# An antibody Fv against Enhancer of rudimentary homolog

The surface covered on the target, Enhancer of rudimentary homolog from Oppiidae, was mostly helical, with a few loop residues. It mixed aromatic and aliphatic side chains with acidic and basic ones. All structures were modelled, so every effect on binding described here is a prediction rather than a measurement.

Target sequence: MAQTAHTVLLVQASGLDTRQYSDYDSLNDALQGICHMYEQHLKKMFPKDTEIQYDLSQLFEYIDALTDLSLLVFKRATHSYAPQTKEWIKEKLYMLLRTDTNKSDG

Starting Fv: VH: DVQLQESGPSLVKPSQTLSLTCSVTGDSKRGFIWSWIRKFPGNRLEYMGYVLLSGSTTYNPSLKSRISITRDTSKNQYYLDLNSVTTEDTATYYCANGSGSYWGQGTLVTVSA VL: DIVLTQSPATLSVTPGNSVSLSCRASQSVSFRLHWYQQKSHESPRLLIKYADILESGIPSRFRGRGRGTRFRLSINSVETEDFGMYFCQQSYSFPYTFGGGTKLEIK

Predicted complex (target, then binder):
Amino acid sequence: MAQTAHTVLLVQASGLDTRQYSDYDSLNDALQGICHMYEQHLKKMFPKDTEIQYDLSQLFEYIDALTDLSLLVFKRATHSYAPQTKEWIKEKLYMLLRTDTNKSDG
Amino acid sequence: DVQLQESGPSLVKPSQTLSLTCSVTGDSKRGFIWSWIRKFPGNRLEYMGYVLLSGSTTYNPSLKSRISITRDTSKNQYYLDLNSVTTEDTATYYCANGSGSYWGQGTLVTVSA
Amino acid sequence: DIVLTQSPATLSVTPGNSVSLSCRASQSVSFRLHWYQQKSHESPRLLIKYADILESGIPSRFRGRGRGTRFRLSINSVETEDFGMYFCQQSYSFPYTFGGGTKLEIK
Repeated sequence: MAQTAHTVLLVQASGLDTRQYSDYDSLNDALQGICHMYEQHLKKMFPKDTEIQYDLSQLFEYIDALTDLSLLVFKRATHSYAPQTKEWIKEKLYMLLRTDTNKSDG
Repeated sequence: DVQLQESGPSLVKPSQTLSLTCSVTGDSKRGFIWSWIRKFPGNRLEYMGYVLLSGSTTYNPSLKSRISITRDTSKNQYYLDLNSVTTEDTATYYCANGSGSYWGQGTLVTVSA
Repeated sequence: DIVLTQSPATLSVTPGNSVSLSCRASQSVSFRLHWYQQKSHESPRLLIKYADILESGIPSRFRGRGRGTRFRLSINSVETEDFGMYFCQQSYSFPYTFGGGTKLEIK
């Protein structure tokens, strides 16, 4: 049984004034939060669309366009947060989204 | 769908600047990254660099200060400038989106005196 | 730069038979390996993204697999329109790089 790990999401979309953070009860919740960020972006860009659909390559292009994206994942063994890079995040998203079909999250 | 089309001169003299335009039509609002790739004689492909929608650029170190990629978002156009060309810059030049799902038709640029 | 080595350089096949193409990376590219087809006088066409995800509109006879440094592209029951060049490309570490290509030709 996997333990939940408190996770902090750090994001900078463009300039320094776009820095923000949020926290989640688990890594999977933080990964879903990243998907939600992209979905909110799509809703803003395509307000007439009633369904949000995207594939993994579109999500990764969005992530690559962010100035910064990282996670701080709590490690019970060391009682500290381990920083995780964009590339690590993409690996986890790849694994997460492959457990189902390549459909958008609702 | 998205369509890309390269345009510019097919012949450039050594030491001049090679300038190309990528025109993007269709549903381009999903795109964040626009790239230039070239294919040399002999089937060698080189990723030259890309520009983000924000204007930030990343260039192949092999091209160092010779390359500039810029954009005009009002025209949905992306530009490649390659300075101080030599015959070794003779290639087919492509623009593409970041994921590689869409490519232009490619334009052959020959560098010769 | 990450070097991608494709083998074989040329692969001759009779239509209807199956083939497998290799791409080896000089260091891990995780899952960030993509496959393109390029026929004479055409632009590259994305077939497989992220090692094993089929691009929309690509026939299911194309299949990718691999992770890390070793990747393969399989084509089941090769069709006449499949002949041409095949390139792998990594998007793990900039500058992104391409393999030298495998030419798939009629036997």

Binder residues are marked HC (heavy chain) or LC (light chain) and numbered sequentially along each chain, without an antibody numbering scheme. Unmarked residues belong to the target.

Initially, CDR-H1 lay against His41, Met45, Phe46, Glu61, Tyr62 and Ala65. LC Phe31 and LC Tyr50 covered Phe60 and Tyr94, with salt bridges nearby. Each candidate was built from the running best and compared with it.

## HC Lys29→Arg and HC Phe32→Tyr

Predicted affinity was higher with these CDR-H1 mutations, and both were carried forward. HC Arg29 kept the lysine's packing on Met45 and Phe46 and added a hydrogen bond to the Met45 backbone. HC Tyr32 retained the phenylalanine's contacts while gaining a hydrogen bond to His41. Either may have helped by adding a polar link without sacrificing packing.

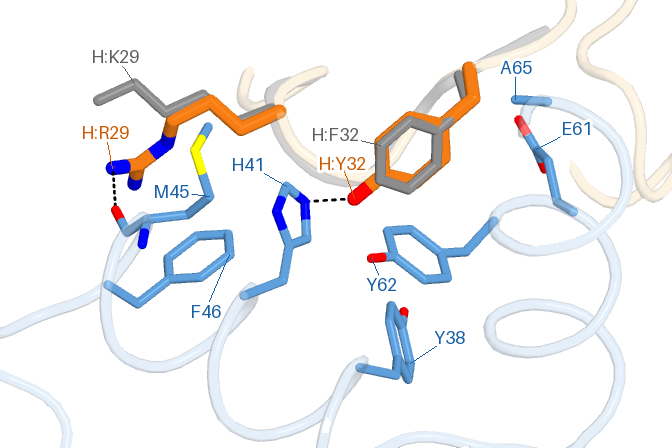
HC Lys29→Arg and HC Phe32→Tyr near Met45, Phe46 and His41, with old side chains gray, new ones orange and target residues blue. Throughout, dashed lines are the polar contacts of just the one model drawn; the text counts only contacts that most of the models share.

## HC Asp27→Ala and LC Tyr50→Phe

This pair gave a poorer predicted binder. In CDR-H1, HC Ala27 lost the aspartate's faint contact with Phe46. In CDR-L2, LC Phe50 kept the packing on Ser57 and Phe60 and added Leu56. HC Arg30 gained a salt bridge to Asp49, but HC Arg29 lost its hydrogen bond to Met45, leaving no clear cause.

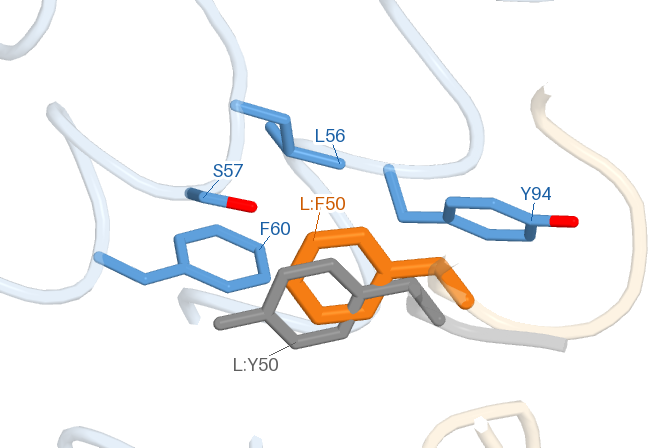
LC Tyr50→Phe beside Leu56, Ser57, Phe60 and Tyr94.

## HC Tyr32→Phe and HC Gly98→Lys

The modelled interface deteriorated with these mutations. HC Phe32 packed only on Glu61, losing the tyrosine's hydrogen bonds and other contacts. In CDR-H3, where glycine had grazed Glu61, HC Lys98 formed a salt bridge with Asp64 but approached the positive Lys90. Repulsion and lost packing may have outweighed the new bridge.

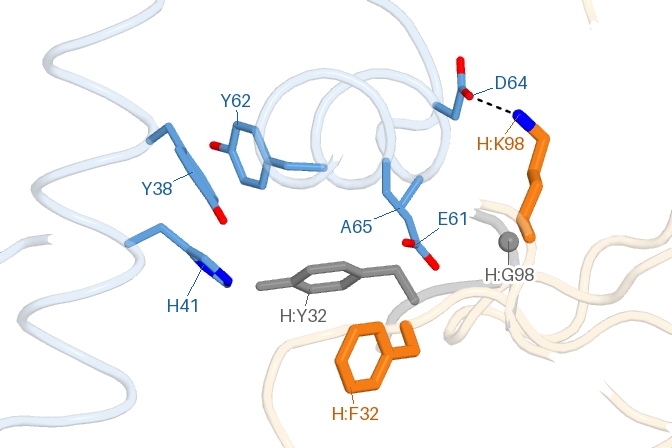
HC Tyr32→Phe and HC Gly98→Lys with His41, Glu61, Tyr62, Asp64 and Ala65.

## LC Arg32→Leu and LC Tyr92→Lys

The combination was computed to be favorable and became the running best. LC Arg32 in CDR-L1 had paired with Glu87 while sitting near Lys90; leucine made no lasting contact. In CDR-L3, LC Lys92 replaced an unengaged tyrosine, packing on Glu87 and forming a salt bridge with it. The exchange plausibly preserved the attraction while relieving the repulsion.

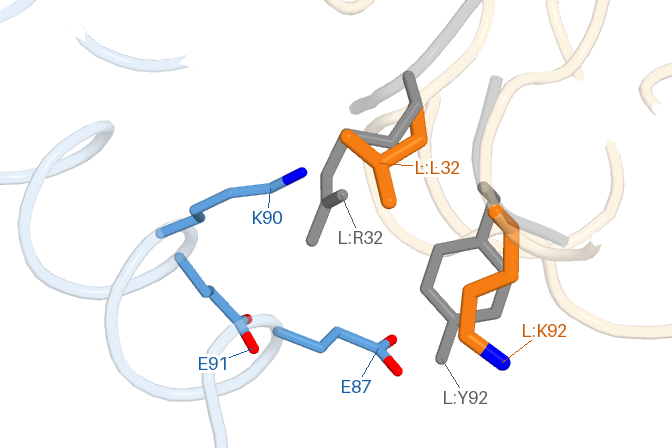
LC Arg32→Leu and LC Tyr92→Lys near Glu87, Lys90 and Glu91.

## LC Tyr50→Trp and LC Asp52→Phe

Predicted affinity was much lower after these CDR-L2 mutations. LC Trp50 kept the tyrosine's packing and added Leu56. However, LC Phe52 merely brushed Tyr94, whereas aspartate had hydrogen-bonded to it and formed a salt bridge with Arg98. The framework's LC Lys49 also lost its bridge to Asp55. Extra aromatic surface apparently could not replace these polar links.

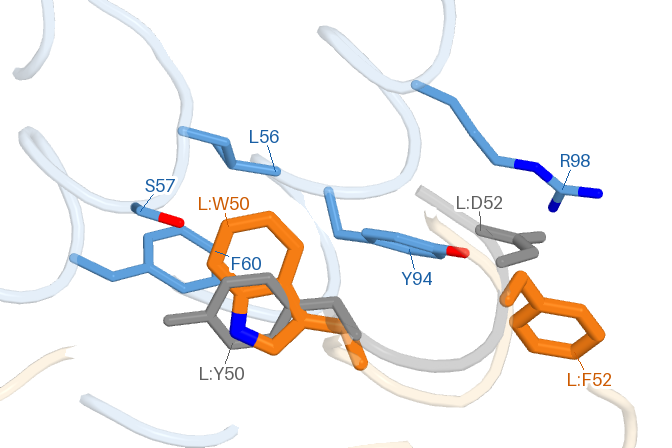
LC Tyr50→Trp and LC Asp52→Phe beside Phe60, Tyr94 and Arg98.

## HC Arg29→Leu and LC Ser30→His

This candidate was a far poorer predicted binder. HC Leu29 lost the arginine's packing on Phe46, while LC His30 in CDR-L1 turned serine's marginal contact with Glu87 into a hydrogen bond. The pose shifted, and HC Arg30 lost Leu42, Gln53 and Gln58, suggesting that CDR-H1 had loosened.

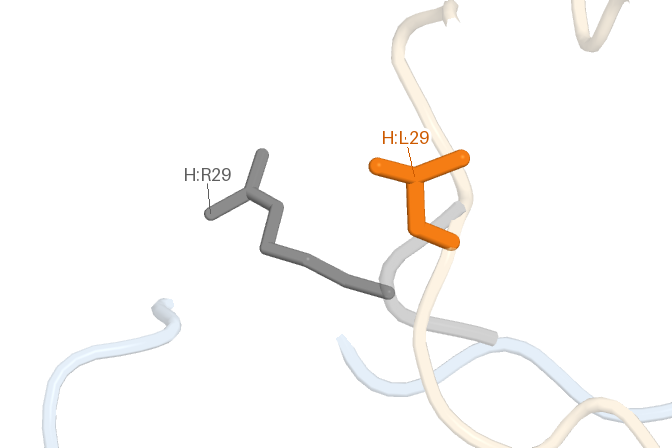
HC Arg29→Leu, with the old binder laid onto the new pose and no target residue close enough to draw.

## HC Arg29→Lys and LC Asp52→Glu

Though both mutations conserved charge, they were computed to be unfavorable. HC Lys29 still packed on Phe46. LC Glu52 kept the Arg98 salt bridge but lost the Tyr94 hydrogen bond, perhaps because its longer side chain misplaced the carboxylate.

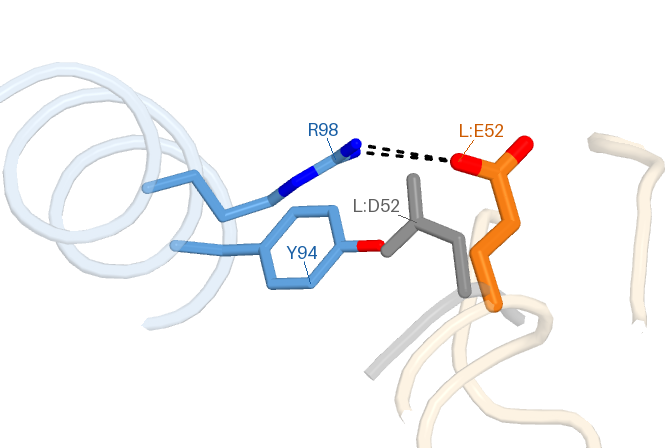
LC Asp52→Glu with Tyr94 and Arg98.

## HC Ile33→Asp and LC Glu55→Arg

The modelled interface deteriorated sharply, and no reliable pose emerged. HC Ile33 in CDR-H1 had packed on Glu61 and hydrogen-bonded to it through the backbone, so aspartate there might have been repelled. Reversing the charge of LC Glu55, which lay near Asp55 from CDR-L2, could have eased a repulsion, but no new contacts could be assessed.

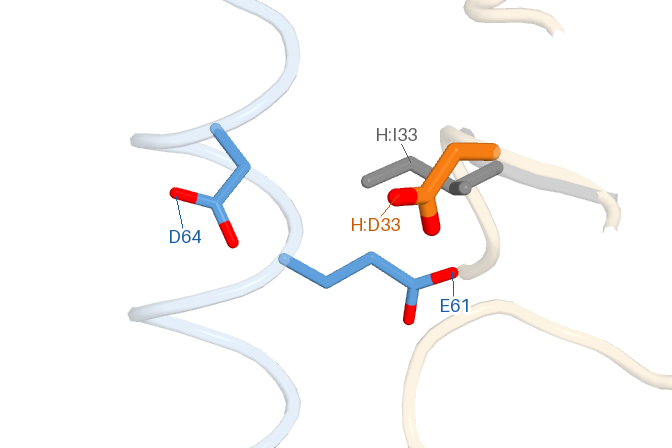
HC Ile33→Asp near Glu61 and Asp64.

## LC Tyr50→Phe and LC Ile53→Lys

These CDR-L2 mutations left predicted affinity far lower. LC Phe50 picked up Leu56 but lost Tyr94. LC Ile53 had also packed on Tyr94, whereas lysine only skimmed it and Arg98. Uncovering that ring probably contributed to the loss.

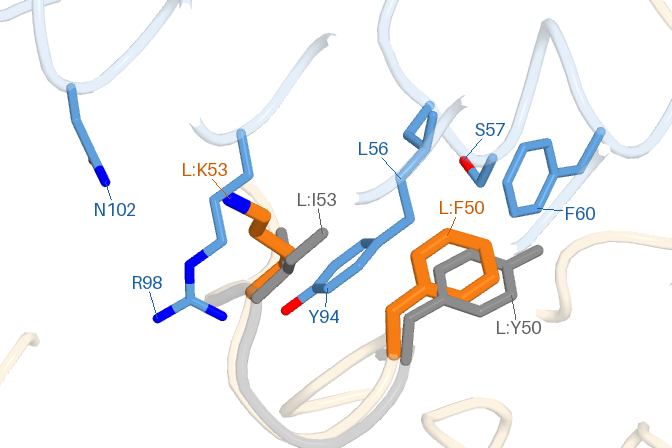
LC Tyr50→Phe and LC Ile53→Lys around Leu56, Phe60, Tyr94 and Arg98.

## HC Ile33→Gly, HC Gly98→Glu and LC Ile53→Tyr

Together these were computed to be strongly unfavorable. HC Gly33 lost Glu61, HC Glu98 pressed against the like-charged Asp64, and LC Tyr53 no longer packed on Tyr94. HC Arg29 and HC Arg30 found new salt bridges, but the latter lost Leu42, Phe46 and Gln53. Both repulsion and lost packing were plausible causes.

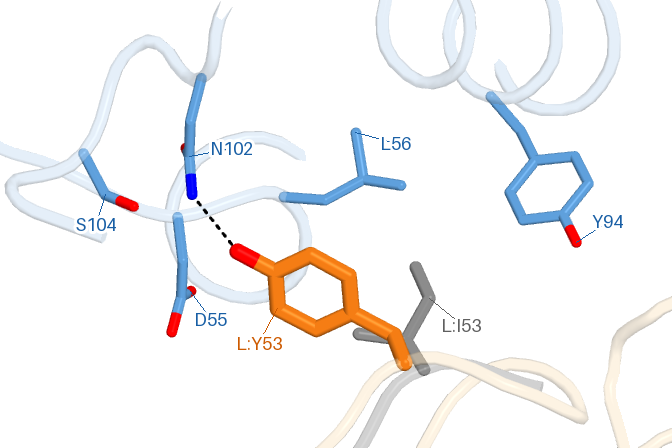
LC Ile53→Tyr with Asp55, Tyr94, Asn102 and Ser104.

## HC Asp27→Gln, HC Gly98→Val and LC Asp52→Phe

A much poorer predicted binder resulted, which could not be placed with confidence. The replaced HC residues had made only slight contacts, with Phe46 and Glu61 respectively. Removing the carboxylate that linked LC Asp52 to Tyr94 and Arg98 was a likely cost, though its share was unknown.

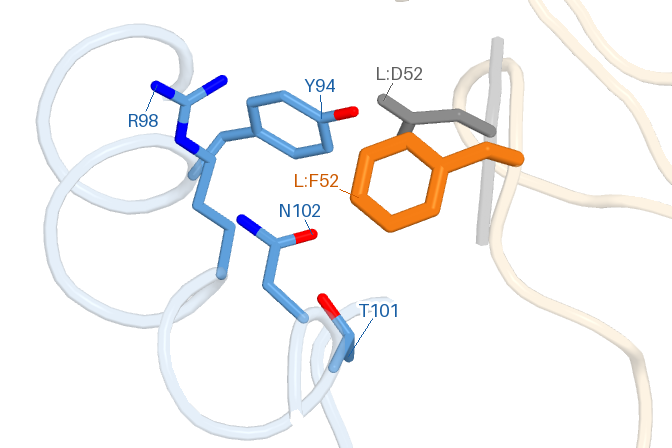
LC Asp52→Phe near Tyr94 and Arg98.

## HC Tyr32→Asn and LC Ile53→Met

With this pair, the modelled interface deteriorated greatly. LC Met53 preserved the packing on Tyr94. HC Asn32, however, lost the tyrosine's hydrogen bonds and its packing on His41, Glu61, Tyr62 and Ala65, while HC Arg30 lost Leu42 and Gln58. A small amide seemed unable to fill the ring's place.

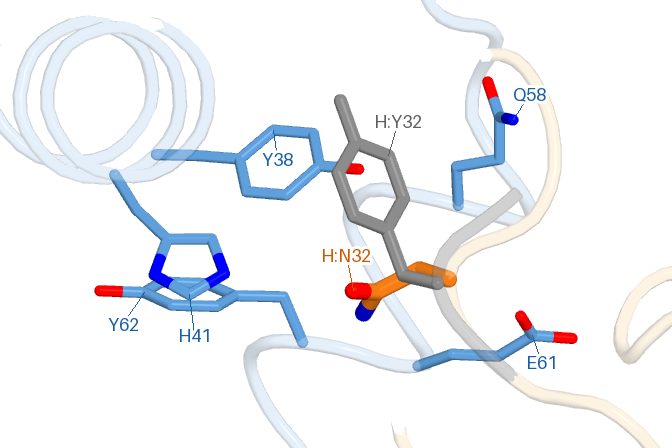
HC Tyr32→Asn near His41, Glu61 and Tyr62, with the old binder laid onto the new pose.

## HC Arg29→Gln and LC Tyr50→Val

Predicted affinity was lower for this candidate. LC Val50 still packed on Ser57, Phe60 and Tyr94, but HC Gln29 made only glancing contact with Met45 and Phe46. As with leucine at that position, HC Arg30 lost Leu42, Gln53 and Gln58, suggesting that a long basic neighbor helped seat it.

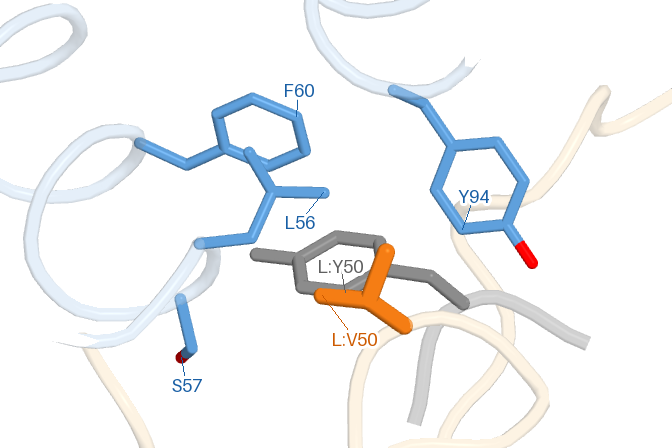
LC Tyr50→Val beside Ser57, Phe60 and Tyr94.

## HC Gly98→Tyr, LC Ser30→His and LC Leu54→Thr

The modelled interface improved greatly, and all three mutations were kept. Where glycine had scarcely reached Glu61, HC Tyr98 packed on Glu61 and Asp64 and hydrogen-bonded to Asp64. LC His30 again bonded to Glu87, while LC position 54 in CDR-L2 stayed out of contact. HC Ile33 gained packing on Ala65, and LC Tyr50 a backbone hydrogen bond to Tyr94.

A neutral ring with a hydroxyl may have suited this acidic patch near Lys90 better than lysine, glutamate or valine, although no mutation was isolated. The result also suggested that HC Leu29 had caused the earlier loss involving LC His30.

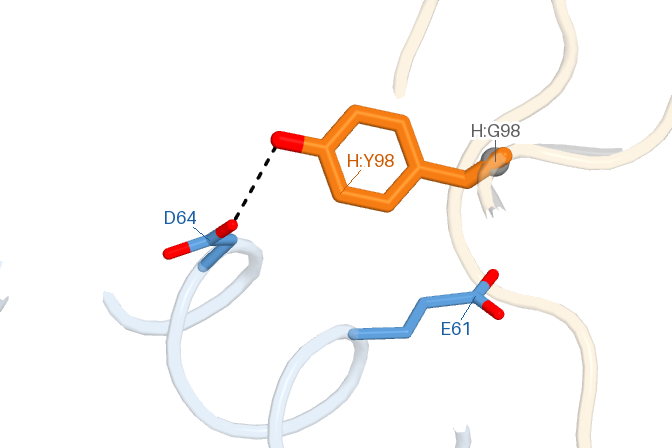
HC Gly98→Tyr beside Glu61 and Asp64.

## LC Tyr50→Arg and LC Asp52→Glu

This CDR-L2 pair was computed to be very unfavorable, yielding no dependable pose. Arginine would have put a charge where tyrosine packed on Leu56, Ser57, Phe60 and Tyr94. Glutamate had already failed to reproduce the hydrogen bond from LC Asp52 to Tyr94, so both mutations may have hurt.

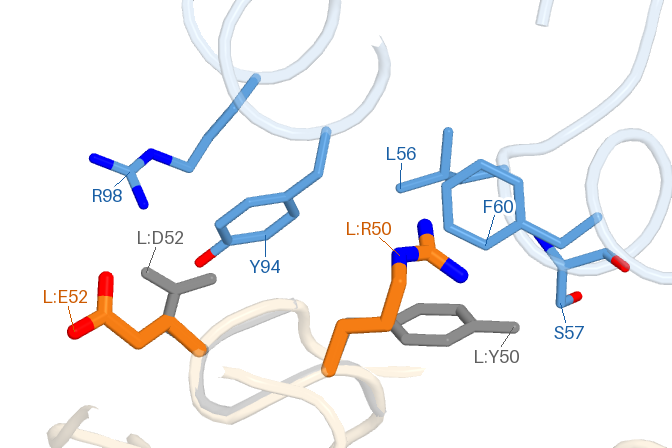
LC Tyr50→Arg and LC Asp52→Glu near Phe60, Tyr94 and Arg98, with the variant laid onto the earlier design's pose.

## The final design

The overall best combined HC Lys29→Arg, HC Phe32→Tyr and HC Gly98→Tyr with LC Ser30→His, LC Arg32→Leu, LC Leu54→Thr and LC Tyr92→Lys. Its interface was confidently modelled, and its predicted affinity was far higher than at the start.

Final Fv: VH: DVQLQESGPSLVKPSQTLSLTCSVTGDSRRGYIWSWIRKFPGNRLEYMGYVLLSGSTTYNPSLKSRISITRDTSKNQYYLDLNSVTTEDTATYYCANYSGSYWGQGTLVTVSA VL: DIVLTQSPATLSVTPGNSVSLSCRASQSVHFLLHWYQQKSHESPRLLIKYADITESGIPSRFRGRGRGTRFRLSINSVETEDFGMYFCQQSKSFPYTFGGGTKLEIK

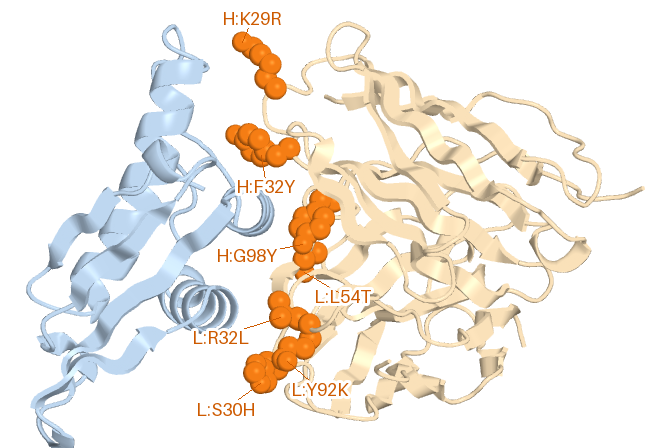
The final complex, with the target pale blue, the binder pale orange and side chains that differ from the start as orange spheres.

## What the target wanted

Mutations always came in groups, so individual preferences remained inferences. On the heavy chain, the predictions favored arginines at HC 29 and 30 against Phe46, tyrosine at HC 32 beside His41, and isoleucine at HC 33 with tyrosine at HC 98 over Glu61 and Asp64.

On the light chain, they favored LC Phe31, LC Tyr50 and LC Ile53 over the Phe60 and Tyr94 patch, and a short acid at LC 52 linking Tyr94 and Arg98. Glu87 was best met by LC His30 and LC Lys92, while framework residues LC Lys49 and LC Arg67 paired with Asp55 and Glu91.

The predictions argued against acids facing Glu61 or Asp64, positive charge near Lys90, shorter side chains at HC 29 or 32, and mutations that stripped packing or hydrogen bonds from Tyr94.